Side-chain changes in a minibinder against FliJ

The target was the flagellar protein FliJ from Myxococcota: MFPPSAVLRRRRGFRRRSPPRHLGGAEVTERHRLTRIIRLKERIRDAKRGALAAAEADRQQATARVEQAEAQVIELVRGYCATGDFDARELVHRASLVEAAREQREAMQAQLAELEEERDRRAAALAEAGREVRSLEVLDDRLAAEEKAAEGRREQAMLDERGVRYQRRAG

The starting binder had 83 residues: MEELSKEELLEKLSQYPETFLDALKALSDFFKENKEPFKNKDEEILEEKFNELIKDFKEEHEDGGEFFKEFFKEVYESFKKEL

Here is the predicted structure of the unmutated complex.
Amino acid sequence: MFPPSAVLRRRRGFRRRSPPRHLGGAEVTERHRLTRIIRLKERIRDAKRGALAAAEADRQQATARVEQAEAQVIELVRGYCATGDFDARELVHRASLVEAAREQREAMQAQLAELEEERDRRAAALAEAGREVRSLEVLDDRLAAEEKAAEGRREQAMLDERGVRYQRRAG
Amino acid sequence: MEELSKEELLEKLSQYPETFLDALKALSDFFKENKEPFKNKDEEILEEKFNELIKDFKEEHEDGGEFFKEFFKEVYESFKKEL
Repeated sequence: MFPPSAVLRRRRGFRRRSPPRHLGGAEVTERHRLTRIIRLKERIRDAKRGALAAAEADRQQATARVEQAEAQVIELVRGYCATGDFDARELVHRASLVEAAREQREAMQAQLAELEEERDRRAAALAEAGREVRSLEVLDDRLAAEEKAAEGRREQAMLDERGVRYQRRAG
Repeated sequence: MEELSKEELLEKLSQYPETFLDALKALSDFFKENKEPFKNKDEEILEEKFNELIKDFKEEHEDGGEFFKEFFKEVYESFKKEL
């Protein structure tokens, strides 16, 4: 996309082929640097978007595991109640299963919380990268507008010189 | 409170699933911690500890109190039969 980087690595008298006068060499070089920086920051933002998407996928899988662990706890209640009996041996056996299921639920909830924090960190990083791109784009728009206005002033001055010159000959 | 069938009592208890799970654990712990009094048939000691268990459980849990008390009593009798 960018024109041949002959502009980036020309040597010797590299700057001798400077842009037209209305686009002073320092201003053109600065806008070229800004364009490259914006493209770099866009790639960084896009990478952070991918990282966020991956973290969201992990969070969704963990949410499913929490739901499964919660369902297991409820099923143990239902299973005991379905026996229709208050057998002490069954109660003791089920109590151990309940403890294991509650521990699993707690473990899955802790894993989900950890992944939610990571998702939030990556969302914040994406937001920061996005703000940086937008800030640089605003600056680039201002520089482009100033460049266009400066070109217009130079063009008008050149036309005024031609008019003055012709009018003096005629008059 | 009316006498409930075992099925009716269990259905009522199932409306409070977390409390029910706590009750299962409390009863299981009670049995494990008092195996010797159950074997020795020290009913006076067991009844004092069992009444305290029910009292402590009702103070921690406000849901379904009379249903859980009846459940505790039924399981207590089952524990006595196991020994």

All structures and binding outcomes here were computed, and none was measured in an experiment.

The site comprised two target helices and the loop joining them, G84 to D87. The target's V77, Y80, C81, F86, A88 and L91 offered a largely nonpolar surface, with the charged D85, D87, E99, R102 and R105 around it. The binder's first helix met the loop, its second lay across both target helices, and its fourth covered the loop and the turn beyond it. The starting binder served as the first lead, and each design was made from the current lead.

1. According to the prediction, the K6Q, V75A and F79Y variant bound about as well as the current lead, which stayed in place. Q6 traded a salt bridge with the target's D85 for a hydrogen bond to the backbone of F86. A75 only grazed the target's L91, while Y79 rested on A88 as phenylalanine had. Either these differences mattered little or they offset one another.

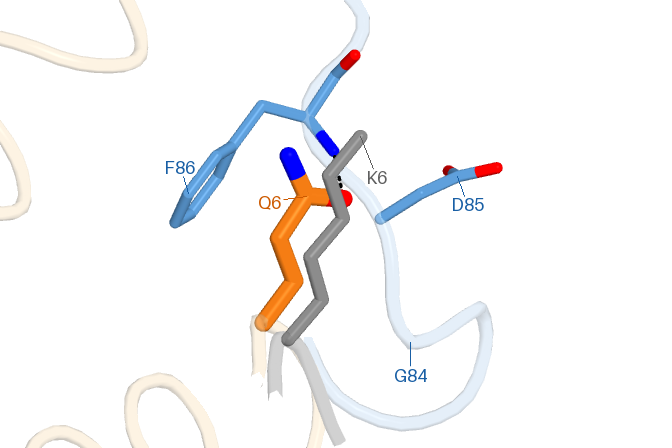
K6Q beside the target's G84, D85 and F86, with the old side chain gray, the new one orange and target residues blue. Only one of the repeated predictions is pictured each time, with dashes for its possible hydrogen bonds; the text goes by what most predictions agree on, which may be fewer bonds.

2. Under E18Y, L21Q, S28W and F71V, predicted binding was far worse, and the lead was kept. No reliable bound arrangement emerged, so the new contacts were unknown. The changes removed the acid that paired with the target's R102 and R105, made a nonpolar contact with V73, V77 and V98 polar, and took an aromatic ring away from Y80 and F86. Any of these, or the bulky tryptophan, could have contributed.

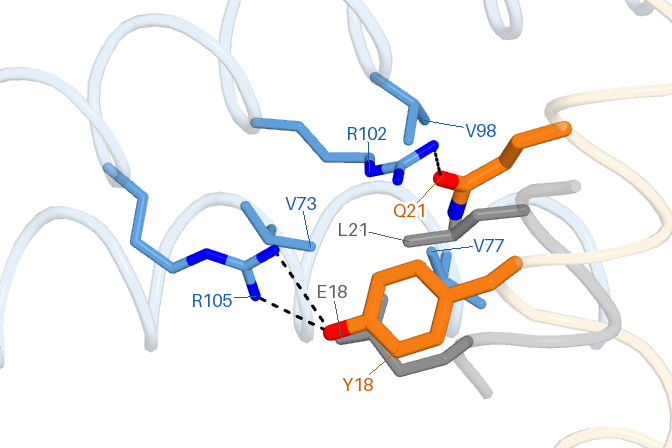
L21Q and E18Y with the target's V73, V77, V98, R102 and R105.

3. E7Q, L21V, K25I and E82G, applied together, yielded a tighter predicted binder, which became the current lead. V21 kept the target's V98 and R102 but let go of V73 and V77. I25 lay against the target's E99 without lysine's salt bridge, and Q7 made no lasting contact. G82 removed an acid from beside the target's D87, plausibly relieving repulsion. The gain came despite K6 losing its salt bridge to the target's D85.

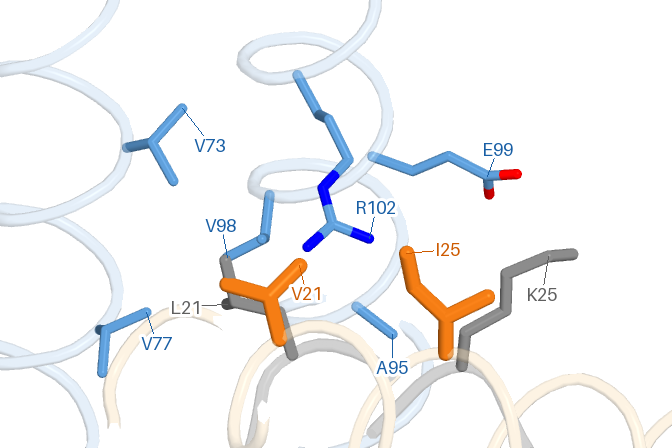
L21V and K25I with the target's V73, V77, V98, E99 and R102.

4. By the model's reckoning, the L10V, F31L and V75A variant was a weaker binder, and it was set aside. L10 had nestled against the target's C81, G84 and F86, whereas the shorter valine hardly reached F86. A75 lost the target's L91, and L31 still met A88. Since V75A had appeared harmless in design 1, suspicion fell more on the other changes.

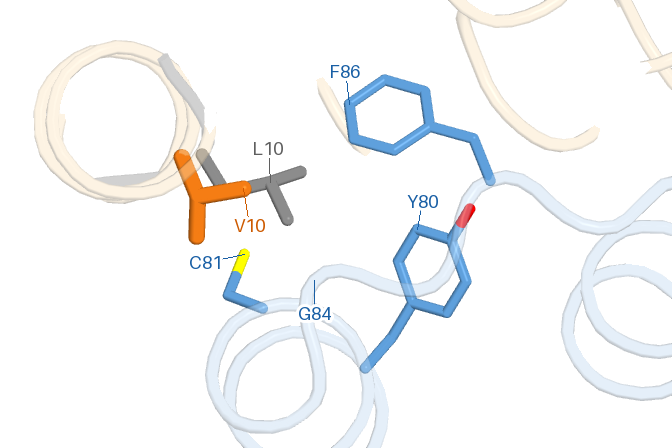
L10V with the target's Y80, C81, G84 and F86.

5. From what the model said, L10Y, D22Q and V75I likely diminished binding greatly, so none was kept. Y10 and I75 retained their predecessors' partners, and Y10 added a hydrogen bond to the backbone of the target's D85. Q22, however, gave up the salt bridge to the target's R102, and E18 lost a backbone hydrogen bond to that arginine. Weaker anchoring there was a plausible cause, though tyrosine's bulk may also have mattered.

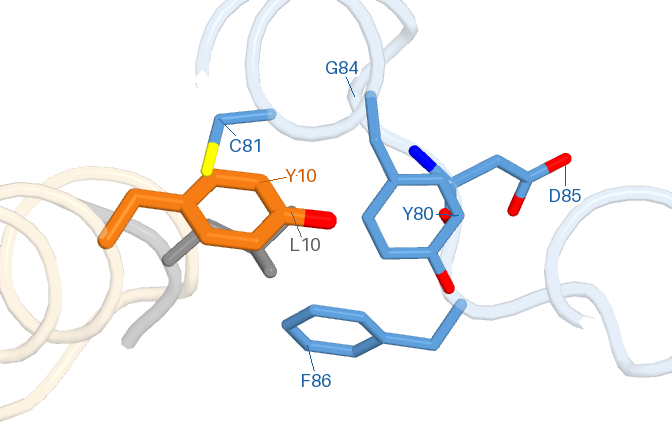
L10Y with the target's C81, G84, D85 and F86.

6. The prediction for V21A, L24M and G82Q was better binding, and this design became the current lead. A21 only brushed the target, but the flexible M24 kept leucine's contacts with the target's Y80 and L91 and extended to V77 and R94. Q82 hydrogen-bonded to the target's D87 and R89, where a neutral amide could engage without the original glutamate's repulsion. K6 also regained the target's D85. No change was tested alone, so the credit was shared.

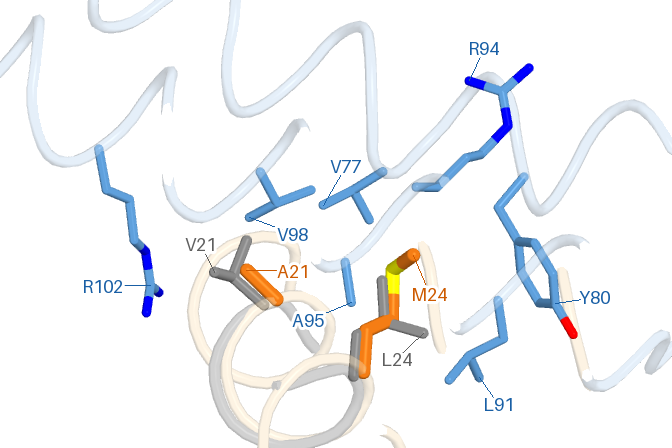
L24M and V21A with the target's V77, Y80, L91, R94, V98 and R102.

7. Under L10V, E18M and S28G, modelled binding was worse, leaving the lead unchanged. M18 lay against the target's E70, V73 and R105 but could not replace glutamate's salt bridges to R102 and R105. V10 lost the target's G84, and G28 lost V92. Glycine also tends to destabilize helices.

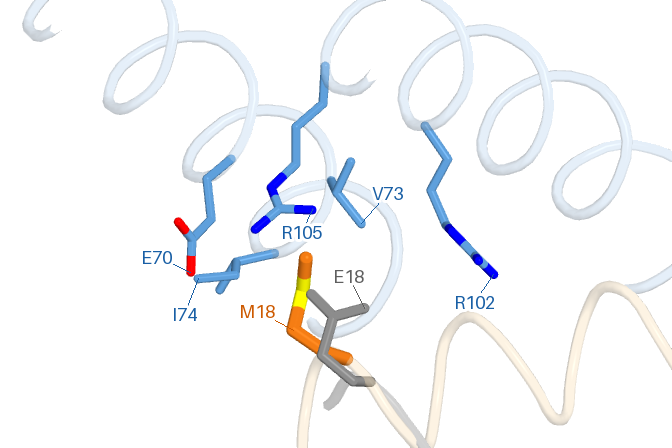
E18M with the target's E70, V73, R102 and R105.

8. P17L, F31L and E74F together yielded a looser predicted binder and were dropped. Each new side chain kept its old partners, with L17 on the target's I74, L31 skimming A88 and V92, and F74 on F86. Elsewhere, K6 and L9 came away from the target's loop. The local contacts did not explain the result, although a shift of the first helix might have.

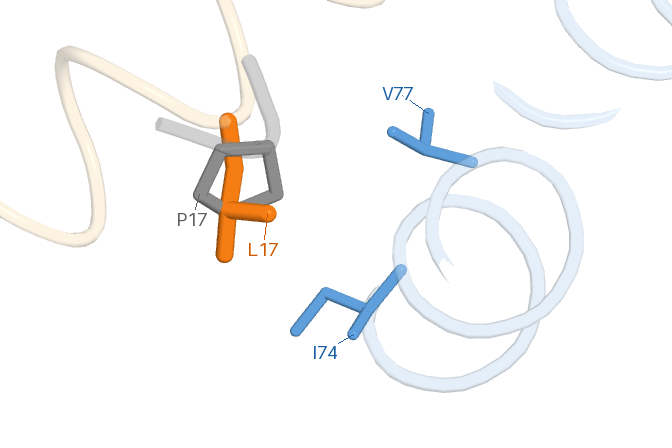
P17L with the target's I74 and V77.

9. By the model's reckoning, L10F, F20W, V75Y and S78F made a weaker binder, which was not kept. All these side chains grew, yet contact shrank. F10 had no stable partner, W20 lost the target's Y80 and C81, and Y75 left A88 and L91. F78 could not make serine's hydrogen bonds to the backbone of the target's F86 and A88. The rings were probably too large for this close fit.

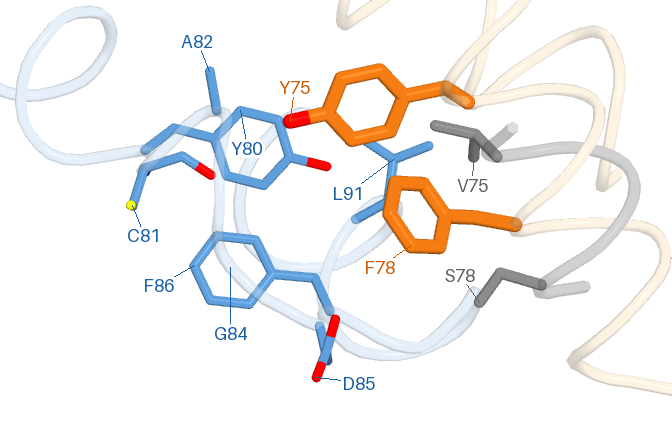
V75Y and S78F with the target's Y80, D85, F86 and L91.

10. The model suggested that L10Y, V75I, F79L and Q82K likely diminished binding, and the lead stood. K82 formed a salt bridge with the target's D87 but gave up glutamine's hydrogen bonds to R89. I75 moved from the target's A88 and L91 to F86, while L79 stayed on A88. Y10 again found a backbone hydrogen bond, now to the target's G84. The new polar contacts apparently did not make up for what was lost.

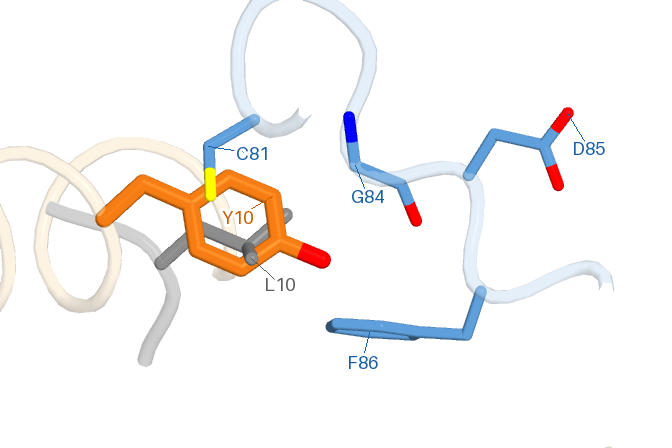
L10Y with the target's C81, G84, D85 and F86.

11. According to the prediction, the L10K, E18Q, A21L and S78N variant bound worse, so it was discarded. K10 kept leucine's partners, and L21 restored packing against the target's V73, V77, V98 and R102. But the uncharged Q18 lost the salt bridges to the target's arginines, and N78 lost serine's hydrogen bonds to the backbone. Being polar was seemingly not enough at these two positions.

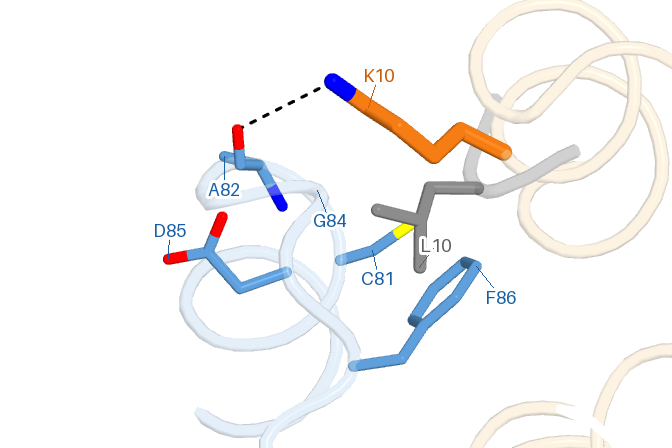
L10K with the target's C81, G84, D85 and F86.

12. Under L10M, S14G, A21L and L27M, binding was predicted to be worse, and the lead held. M10 lost the target's G84, G14 lost a faint contact with R78 and C81, and M27 stayed on L91. L21 again packed broadly, but M24 lost the target's V77. The two side chains may have competed for that surface, although M24 had kept it alongside L21 in design 11.

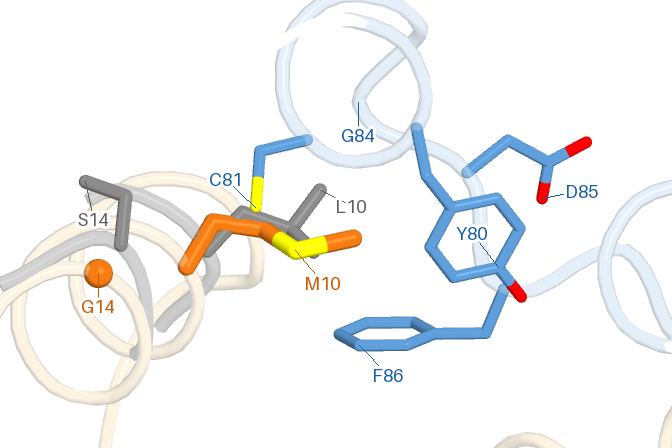
L10M and S14G with the target's Y80, C81, G84 and F86.

13. K6Q, E18D, E74Y and S78Y, applied to the lead, yielded a much looser predicted binder and were not adopted. The shorter D18 still paired with the target's R105 but lost R102 and sat near the acidic E70. Y78 hydrogen-bonded to the target's D85 in place of serine's bonds to the F86 and A88 backbone. Y74 stayed on the target's F86, while Q6 moved to the backbone of C81. Together with F20 losing the target's Y80, this suggested that the binder had shifted.

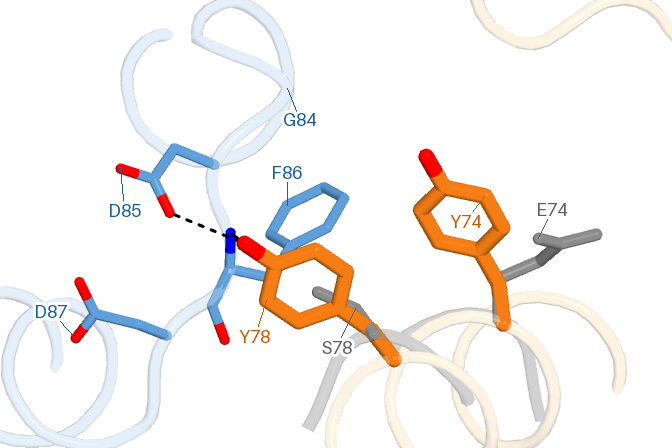
S78Y and E74Y with the target's G84, D85, F86 and D87, the old binder superimposed on the new pose.

14. The model reckoned the F20L, A21D and E74D variant a far weaker binder, and it went no further. L20 held the target's V77 but lost Y80 and C81, and D74 remained on F86. D21 formed a salt bridge with the target's R102 while E18 lost its own. The new acid thus seemed only to replace an existing pairing, while bringing charge against the target's nonpolar V73.

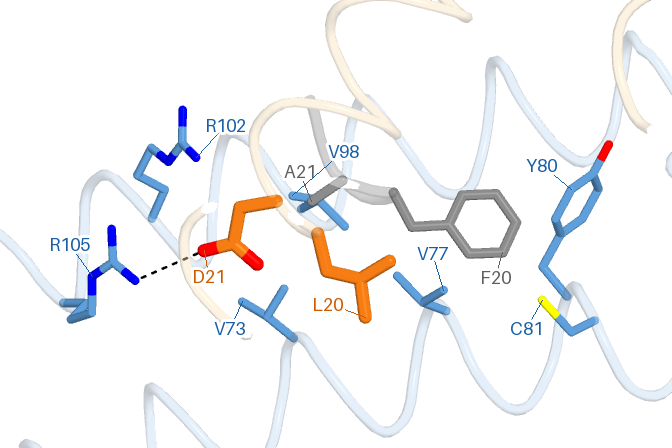
A21D and F20L with the target's V73, V77, Y80, C81 and R102.

15. From what the model said, K6L, P17M and V75F likely diminished binding, so the lead remained. M17 spread from the target's I74 to V77 and R78, and F75 met Y80, F86 and L91. However, L6 lost hold of the target's D85 and F86, L9 left F86, and L10 left C81 and G84. Added bulk may have pushed the first helix off the loop.

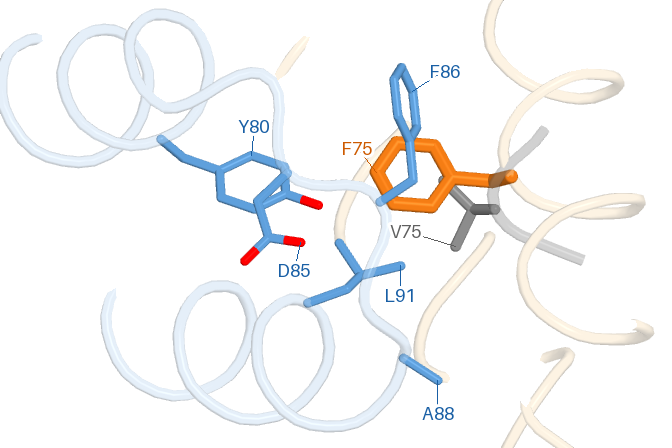
V75F with the target's Y80, F86, A88 and L91.

Design 6 was the best overall, with a confidently modelled interface and far better predicted binding than the start. It differed from the start by E7Q, L21A, L24M, K25I and E82Q.

Its sequence was: MEELSKQELLEKLSQYPETFADAMIALSDFFKENKEPFKNKDEEILEEKFNELIKDFKEEHEDGGEFFKEFFKEVYESFKKQL

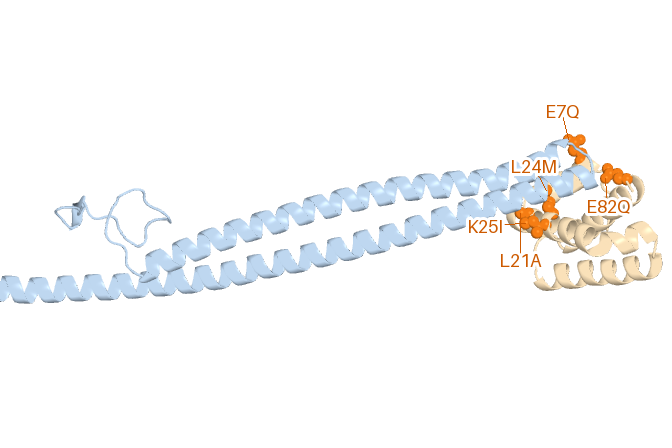
The final complex, with the target pale blue, the binder pale orange and side chains that differ from the start as orange spheres.

Because changes always came in groups, the preferences at single positions were inferences. The predictions favored a closely fitted nonpolar center: the binder's L10 against the target's C81, G84 and F86, its F20 and M24 over V77 and Y80, and its F71 and V75 on L91. Position 21 did best small and nonpolar. At one end they favored the binder's acids E18 and D22 facing the target's R102, with E18 also reaching R105. At the other they favored a small hydroxyl at binder position 78 for the target's backbone, and a neutral amide at 82 for its D87 and R89.

The predictions argued against replacing the binder's L10, crowding the target's loop with new aromatic rings, neutralizing or shortening the acids facing its arginines, and placing an acid beside its D87. Added contacts did not rescue designs that disturbed these anchors.